# Side-chain preferences at a minibinder interface with a YkgJ family protein

A tryptophan, flanked by other aromatic residues and bordered by charged ones, marks the site studied here on a YkgJ family cysteine cluster protein from Nitrospirota. A 73-residue minibinder meets this surface with its second and third helices and the acidic loop between them. All structures and binding effects are computed rather than measured, and may be mistaken.

Target sequence: MTLLNLLNYELSWHDREKWDKAIHLLKIFLSAHHEEIAHVRDLARIIRFRIDEIDAFIQQNTSIVCPHCERVCCINRHGYYDYEDLIYIHTLGLKPPIYKEDLSDADPCQFLSEFGCTIQRAVRPFRCNWYFCNALLEHIEQGPAKPYRTFIRQLDEILELRKEMLDEFFRILKTNFLHSLSS

Starting binder: SLRELVEAFKNADPDLSEEDWFAAFGRILSAIRKSSDDDDDDDDDDDESYILIRELWRVYADKIEEQWRRERR

Computed backbone of the complex, before any changes:
Amino acid sequence: MTLLNLLNYELSWHDREKWDKAIHLLKIFLSAHHEEIAHVRDLARIIRFRIDEIDAFIQQNTSIVCPHCERVCCINRHGYYDYEDLIYIHTLGLKPPIYKEDLSDADPCQFLSEFGCTIQRAVRPFRCNWYFCNALLEHIEQGPAKPYRTFIRQLDEILELRKEMLDEFFRILKTNFLHSLSS
Amino acid sequence: SLRELVEAFKNADPDLSEEDWFAAFGRILSAIRKSSDDDDDDDDDDDESYILIRELWRVYADKIEEQWRRERR
């Protein structure tokens, strides 16, 4: 029962019960299968290291553009976690943010301050590592090509590692679910 | 061709979910990057793959911003 719920889970940021249940079930599964998910955990750690490597490029460009922006692109809707984000965060042994029920989709992101994002990069939704609005893209494109090409390569490699990590996670989950049916 | 993929992405159904847009973006990005050779050090602003990737990113950003504008109204 618990394993089937994890295979088909529909996460909704606006539904506290679904949010709390996802976190609870993920914690139970990852603890119960700690040794089995060792490779998933290794991939997540590599992904975290690679995301830390792109942080300087992101901060360099956002620090120039975003203070002058008339339209904040860091809004709650763009910063909602999806189920894959929770898998990644919990695999790393990190804590997800405290759920808040009354967020407006269009309001500035709950984690945005006058000095930028207030949460560590490792617990940000994956989108926050690569989503650039048109104003930011325009700025980056006017700069030197080599740093931007390097960032693009790094992002593509992270995307491949993330796919591999998630494929392995769901393979282990599915195998354990099917095994539980035959017992 | 790769340029045809980017144009197809630009003209795709505007009502696709953000998950579908992101999945398509990632697949096309990978295809463009892998079609370019493994040159490890290149400052060429005129490289076709680099230009295509910039176009892809702009199309993606436009789709998300347009969707966000519609939702605000």

That tryptophan is W130. Target residues named below are numbered 75 or higher, and lower numbers belong to the binder. Each variant is made from the running best, initially the starting binder.

## The helices and the aromatic patch

With D47→E and R58→L, predicted affinity falls sharply, and the start is retained. D47 originally forms a salt bridge with target R149, while R58 lies against L137 and E138 and pairs with E141. Leucine cannot supply that charge, but the variant has no reliable modelled placement, so its contacts are unknown.

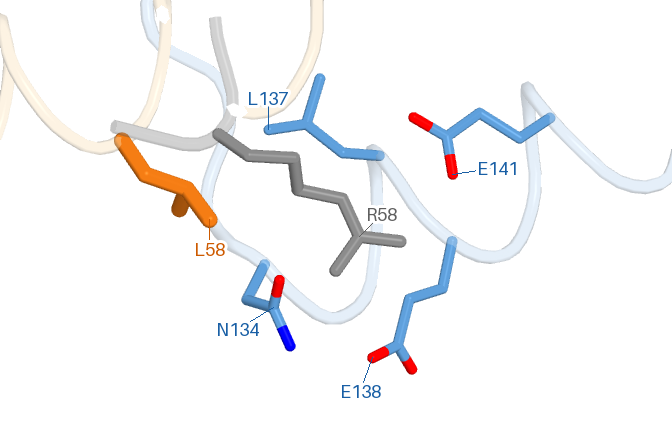
R58→L is shown near target L137, E138 and E141, with the old side chain gray, the new one orange and target residues blue. In every panel, a dashed line is a polar contact in that particular model; the text goes by what most predictions agree on, which may be fewer bonds.

D40→E with Y60→L increases predicted affinity and becomes the running best. Position 40 makes no lasting contact in either form. Leucine 60 keeps tyrosine's contact with target W130 and gives up Y131, so the contacts do not readily explain the gain.

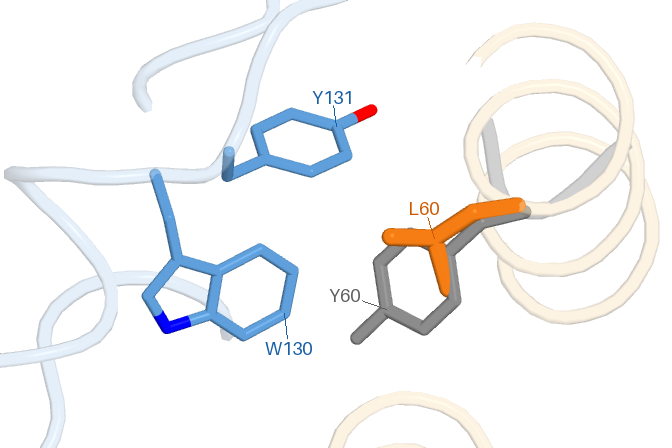
Y60→L appears beside target W130 and Y131.

For F22→L and D45→K, computed binding goes up greatly, and both are kept. F22 at this stage touches only W130, whereas leucine also reaches F126 and L159. D45 only grazes A145, but lysine rests on it and hydrogen-bonds to the backbone of E141, Q142 and G143. Better nonpolar fit and a donor for carbonyls at a helix end may both contribute.

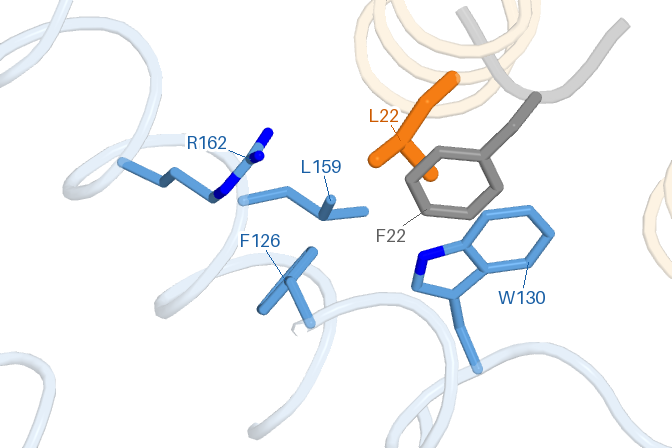
F22→L is drawn among target F126, W130 and L159.

E18→Q with Y50→F is expected to hurt badly, and neither is adopted. Glutamine reduces a salt bridge with target R127 to a hydrogen bond and leaves W130. Phenylalanine keeps A145 and R149 but loses Y148. Either loss could be responsible.

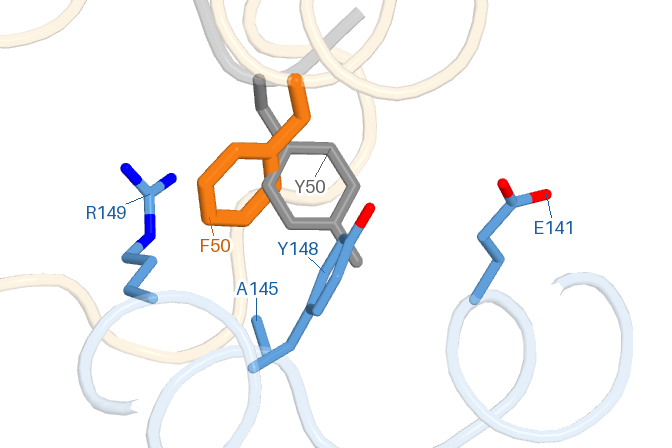
Y50→F is shown with target A145, Y148 and R149.

Combining E19→A, D41→N, I53→H and W57→M leaves predicted affinity about level, so the running best stands. Alanine gives up a salt bridge to target R162 but escapes the like charges of D82 and E84, effects that may offset each other. Positions 53 and 57 both lose Y148 while holding I152, and position 41 stays unengaged.

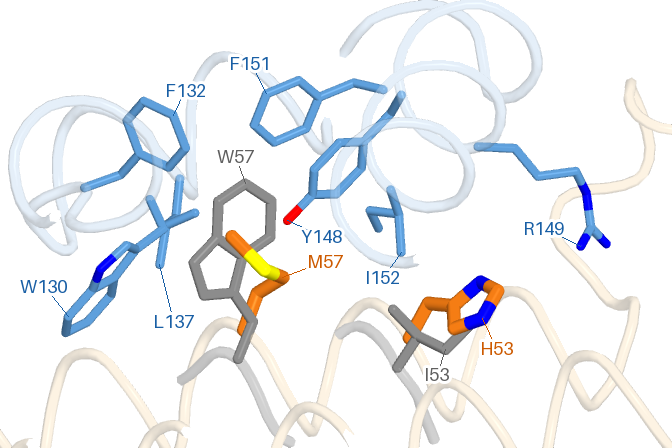
W57→M and I53→H appear with target F132, L137, Y148 and I152.

## The loop and the neighboring helical surfaces

The predicted effect of L29→K, D41→N, K45→R and D62→W is strongly negative, and the set is discarded. Lysine 29 gains a salt bridge to target E160 but abandons the nonpolar contact with I152. Arginine 45 makes none of lysine's backbone hydrogen bonds, suggesting that positive charge alone is insufficient there. Neither N41 nor W62 holds a contact.

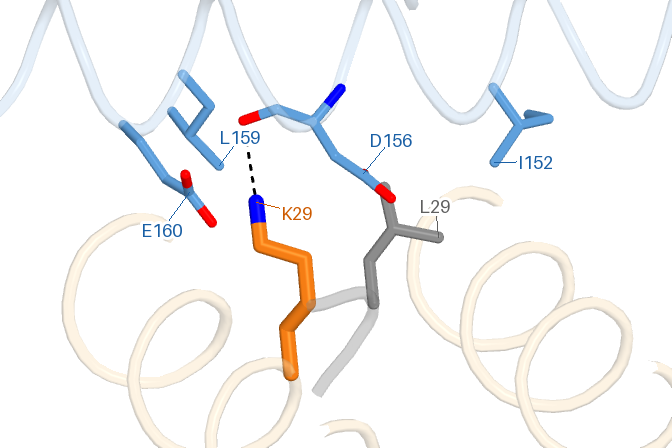
L29→K is drawn near target I152, D156 and E160.

With E19→D, F25→M, D47→L and L60→I, computed binding goes down steeply, leaving the running best unchanged. The original residues pair with R162, touch L159, brush R149 and rest on W130, respectively. The variant cannot be positioned with confidence, so the cause remains unresolved.

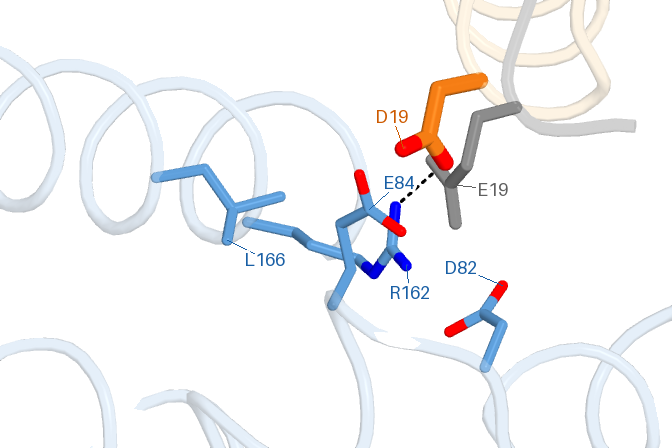
E19→D is shown beside target D82, E84 and R162.

D39→L, D42→S, D43→E and W57→M together raise predicted affinity and are carried forward. Position 39 gains a backbone hydrogen bond to target R149, and position 42 preserves one. The longer E43 reaches the backbone of A145 and K146. Methionine 57 retains F132, L137 and I152 but loses Y148, F151 and a hydrogen bond to W130, so firmer loop attachment may outweigh reduced helix packing.

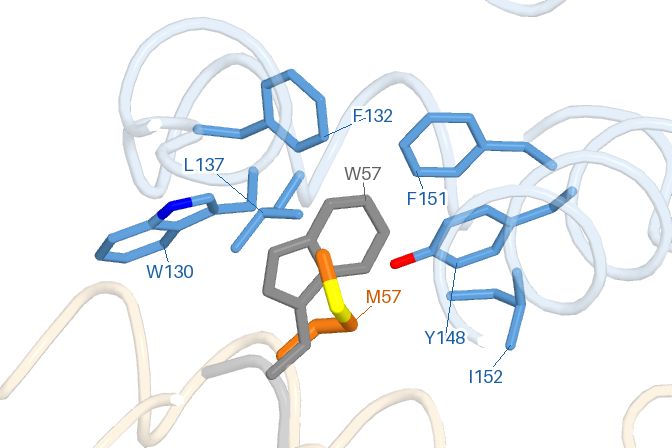
W57→M appears among target W130, F132, L137 and I152.

Predicted affinity hardly moves with L29→M, E43→D, L60→I and A61→S, which are not retained. M29 still meets I152 and D156, and I60 still meets W130. Aspartate 43 keeps only the backbone bond to K146, while serine 61 adds one to F132. These conservative exchanges seem tolerated as a group.

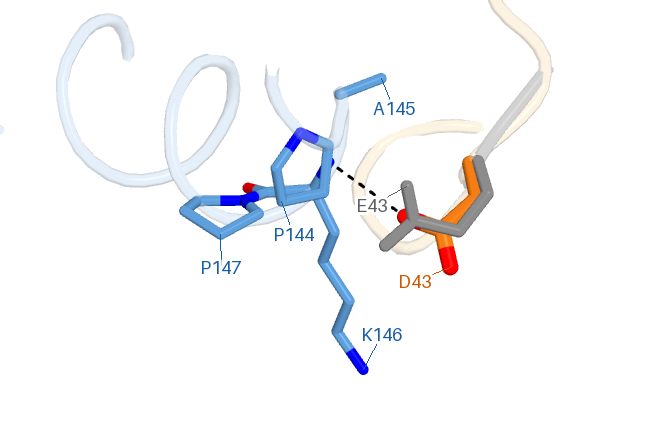
E43→D is drawn with target P144, A145 and K146.

## The charged rim and adjacent packing

L22→R, E43→K, I64→T and W68→L decrease predicted affinity and are dropped. Arginine 22 pairs with target E84, but leaves F126 and approaches the like charge of R162. Lysine 43 loses the backbone bonds. The smaller T64 loses H78 and W130, and L68 loses I75, D105 and A106 while gaining H78, so thinner packing may add to the cost.

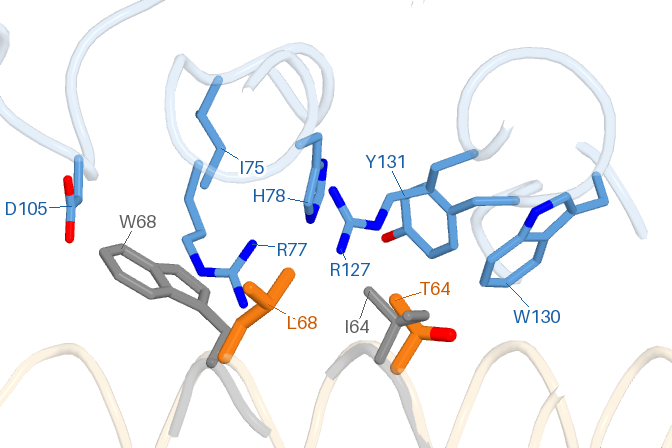
W68→L and I64→T are shown near target I75, R77, H78 and Y131.

For E19→K, R33→P, I53→H and R58→V, the predicted effect is negative, and the running best holds. Lysine 19 pairs with target E84 in place of R162, and histidine keeps I152. Removing the arginines, however, breaks salt bridges to D156 and E141, and proline may also distort the second helix.

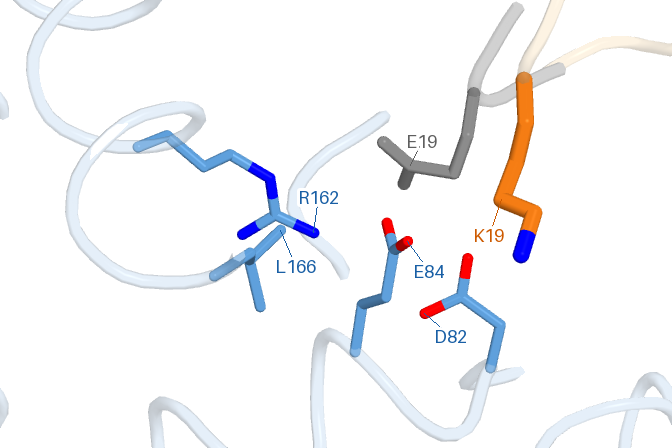
E19→K appears beside target D82, E84 and R162.

R33→L with Y50→F leaves computed binding essentially unchanged and is not adopted. Leucine trades the D156 salt bridge for packing that extends to I152. Phenylalanine keeps all of tyrosine's partners here. The hydroxyl thus looks dispensable, which casts suspicion on E18→Q in the earlier pairing, although the backgrounds differ.

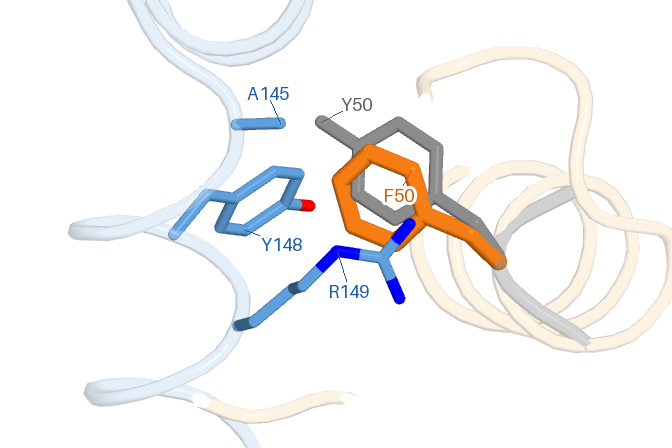
Y50→F is drawn against target A145, Y148 and R149.

When E18→D, E19→N, E43→L and R58→N are combined, predicted affinity falls markedly, and none is kept. D18 still pairs with target R127 but leaves W130, and leucine 43 cannot make glutamate's hydrogen bonds. The asparagines hydrogen-bond to E84 and E141, apparently poor substitutes in this combination for the salt bridges to R162 and E141.

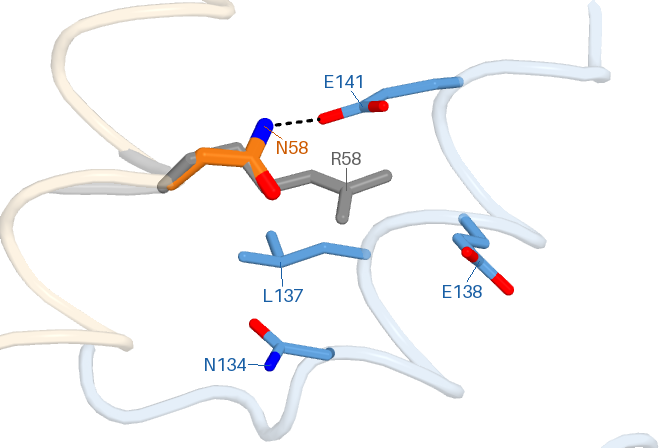
R58→N is shown with target N134, L137 and E141.

## The surface around target R149

L22→I, L29→H, S42→N and Y50→W are expected to hurt considerably and are set aside. Isoleucine exchanges F126 for L159, and tryptophan loses A145. H29 and N42 keep their partners, yet the unmutated E43 loses its backbone bonds. The bulkier ring at position 50 may displace the loop, though no mutation is isolated.

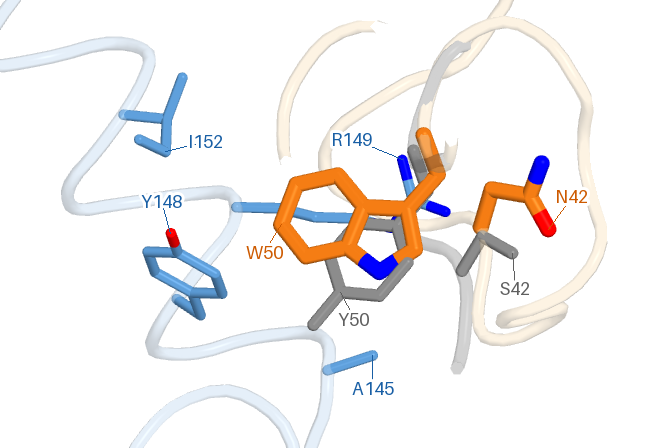
Y50→W and S42→N appear near target A145, Y148 and R149.

With E43→W and R54→N, predicted affinity decreases, so the running best remains. Asparagine keeps E141 and adds a hydrogen bond to Y148. Tryptophan leaves A145 and K146 to lie on R149, while binder L39 loses its bond to R149 and E40 its salt bridge to R153. The loop appears less securely seated.

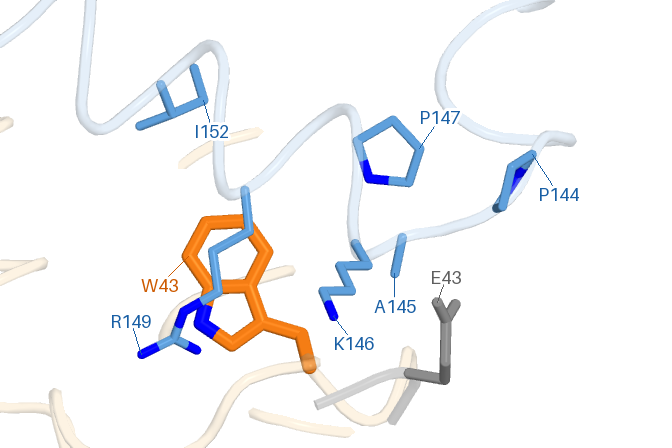
E43→W is drawn with target A145, K146 and R149.

For F25→L, S36→A, L39→F and I53→M, predicted affinity rises, giving a new running best. Phenylalanine 39 keeps its backbone bond and adds packing against R149 and I152, while methionine 53 extends from I152 to Y148 and R149. L25 retains L159 but not L155, and position 36 stays free. Fuller coverage of I152 and the aliphatic stem of R149 plausibly explains the gain.

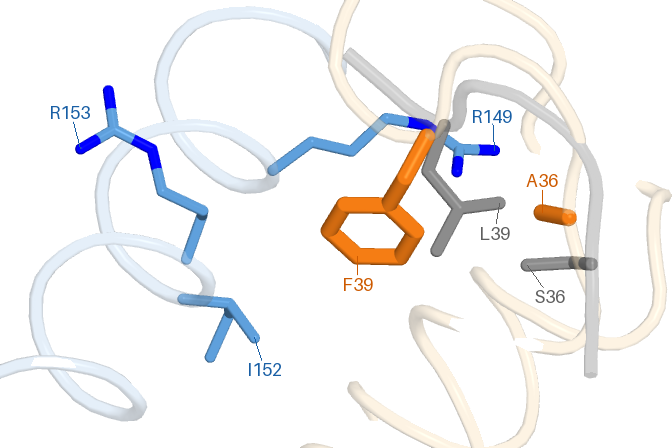
L39→F and S36→A are shown with target R149, I152 and R153.

E19→A, F39→L, E43→D and I64→A send computed binding down and are rejected. The R162 salt bridge and the packing at position 39 disappear, along with contacts from binder E40 to T150 and R153. D43 still bonds to the target backbone and A64 still touches W130 and Y131, so those two look less likely causes.

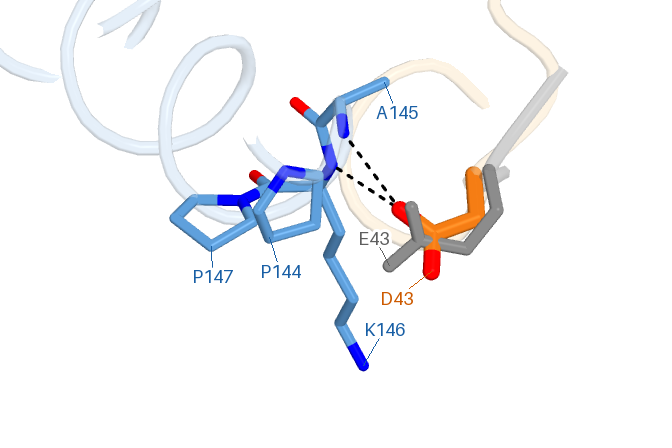
E43→D appears beside target P144, A145 and K146.

## The interface as a whole

The overall best is the variant that introduces F25→L, S36→A, L39→F and I53→M. It also inherits L22, E40, S42, E43, K45, M57 and L60, and its predicted affinity is far above that of the start, with a confidently modelled interface.

Final binder: SLRELVEAFKNADPDLSEEDWLAALGRILSAIRKSADDFEDSEDKDDESYILMRELMRVLADKIEEQWRRERR

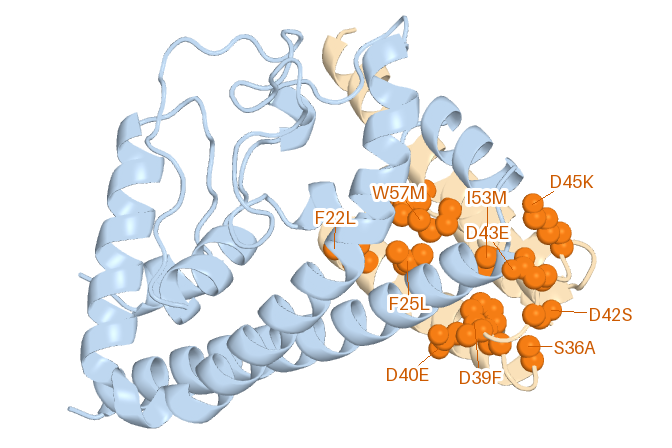
The final complex is shown with the target pale blue, the binder pale orange and side chains that differ from the start as orange spheres.

Because every variant combines mutations, individual preferences are inferences. On the nonpolar patch formed by target F126, W130 and L159, the predictions favor leucines at binder positions 22, 25 and 60, with I64 and W68 extending toward Y131 and I75. Around Y148, R149 and I152 they favor phenylalanine at 39, methionine at 53, tyrosine or phenylalanine at 50, and nonpolar residues at 29 and 57.

At the edges, the predictions favor an acid at 43 and lysine at 45 to bond with the target backbone, glutamate at 18 facing R127, and arginine at 58 facing E141. They argue against positive charge at 22 or 29, proline at 33, tryptophan at 50, and substitutions that detach the loop from the target backbone between E141 and K146.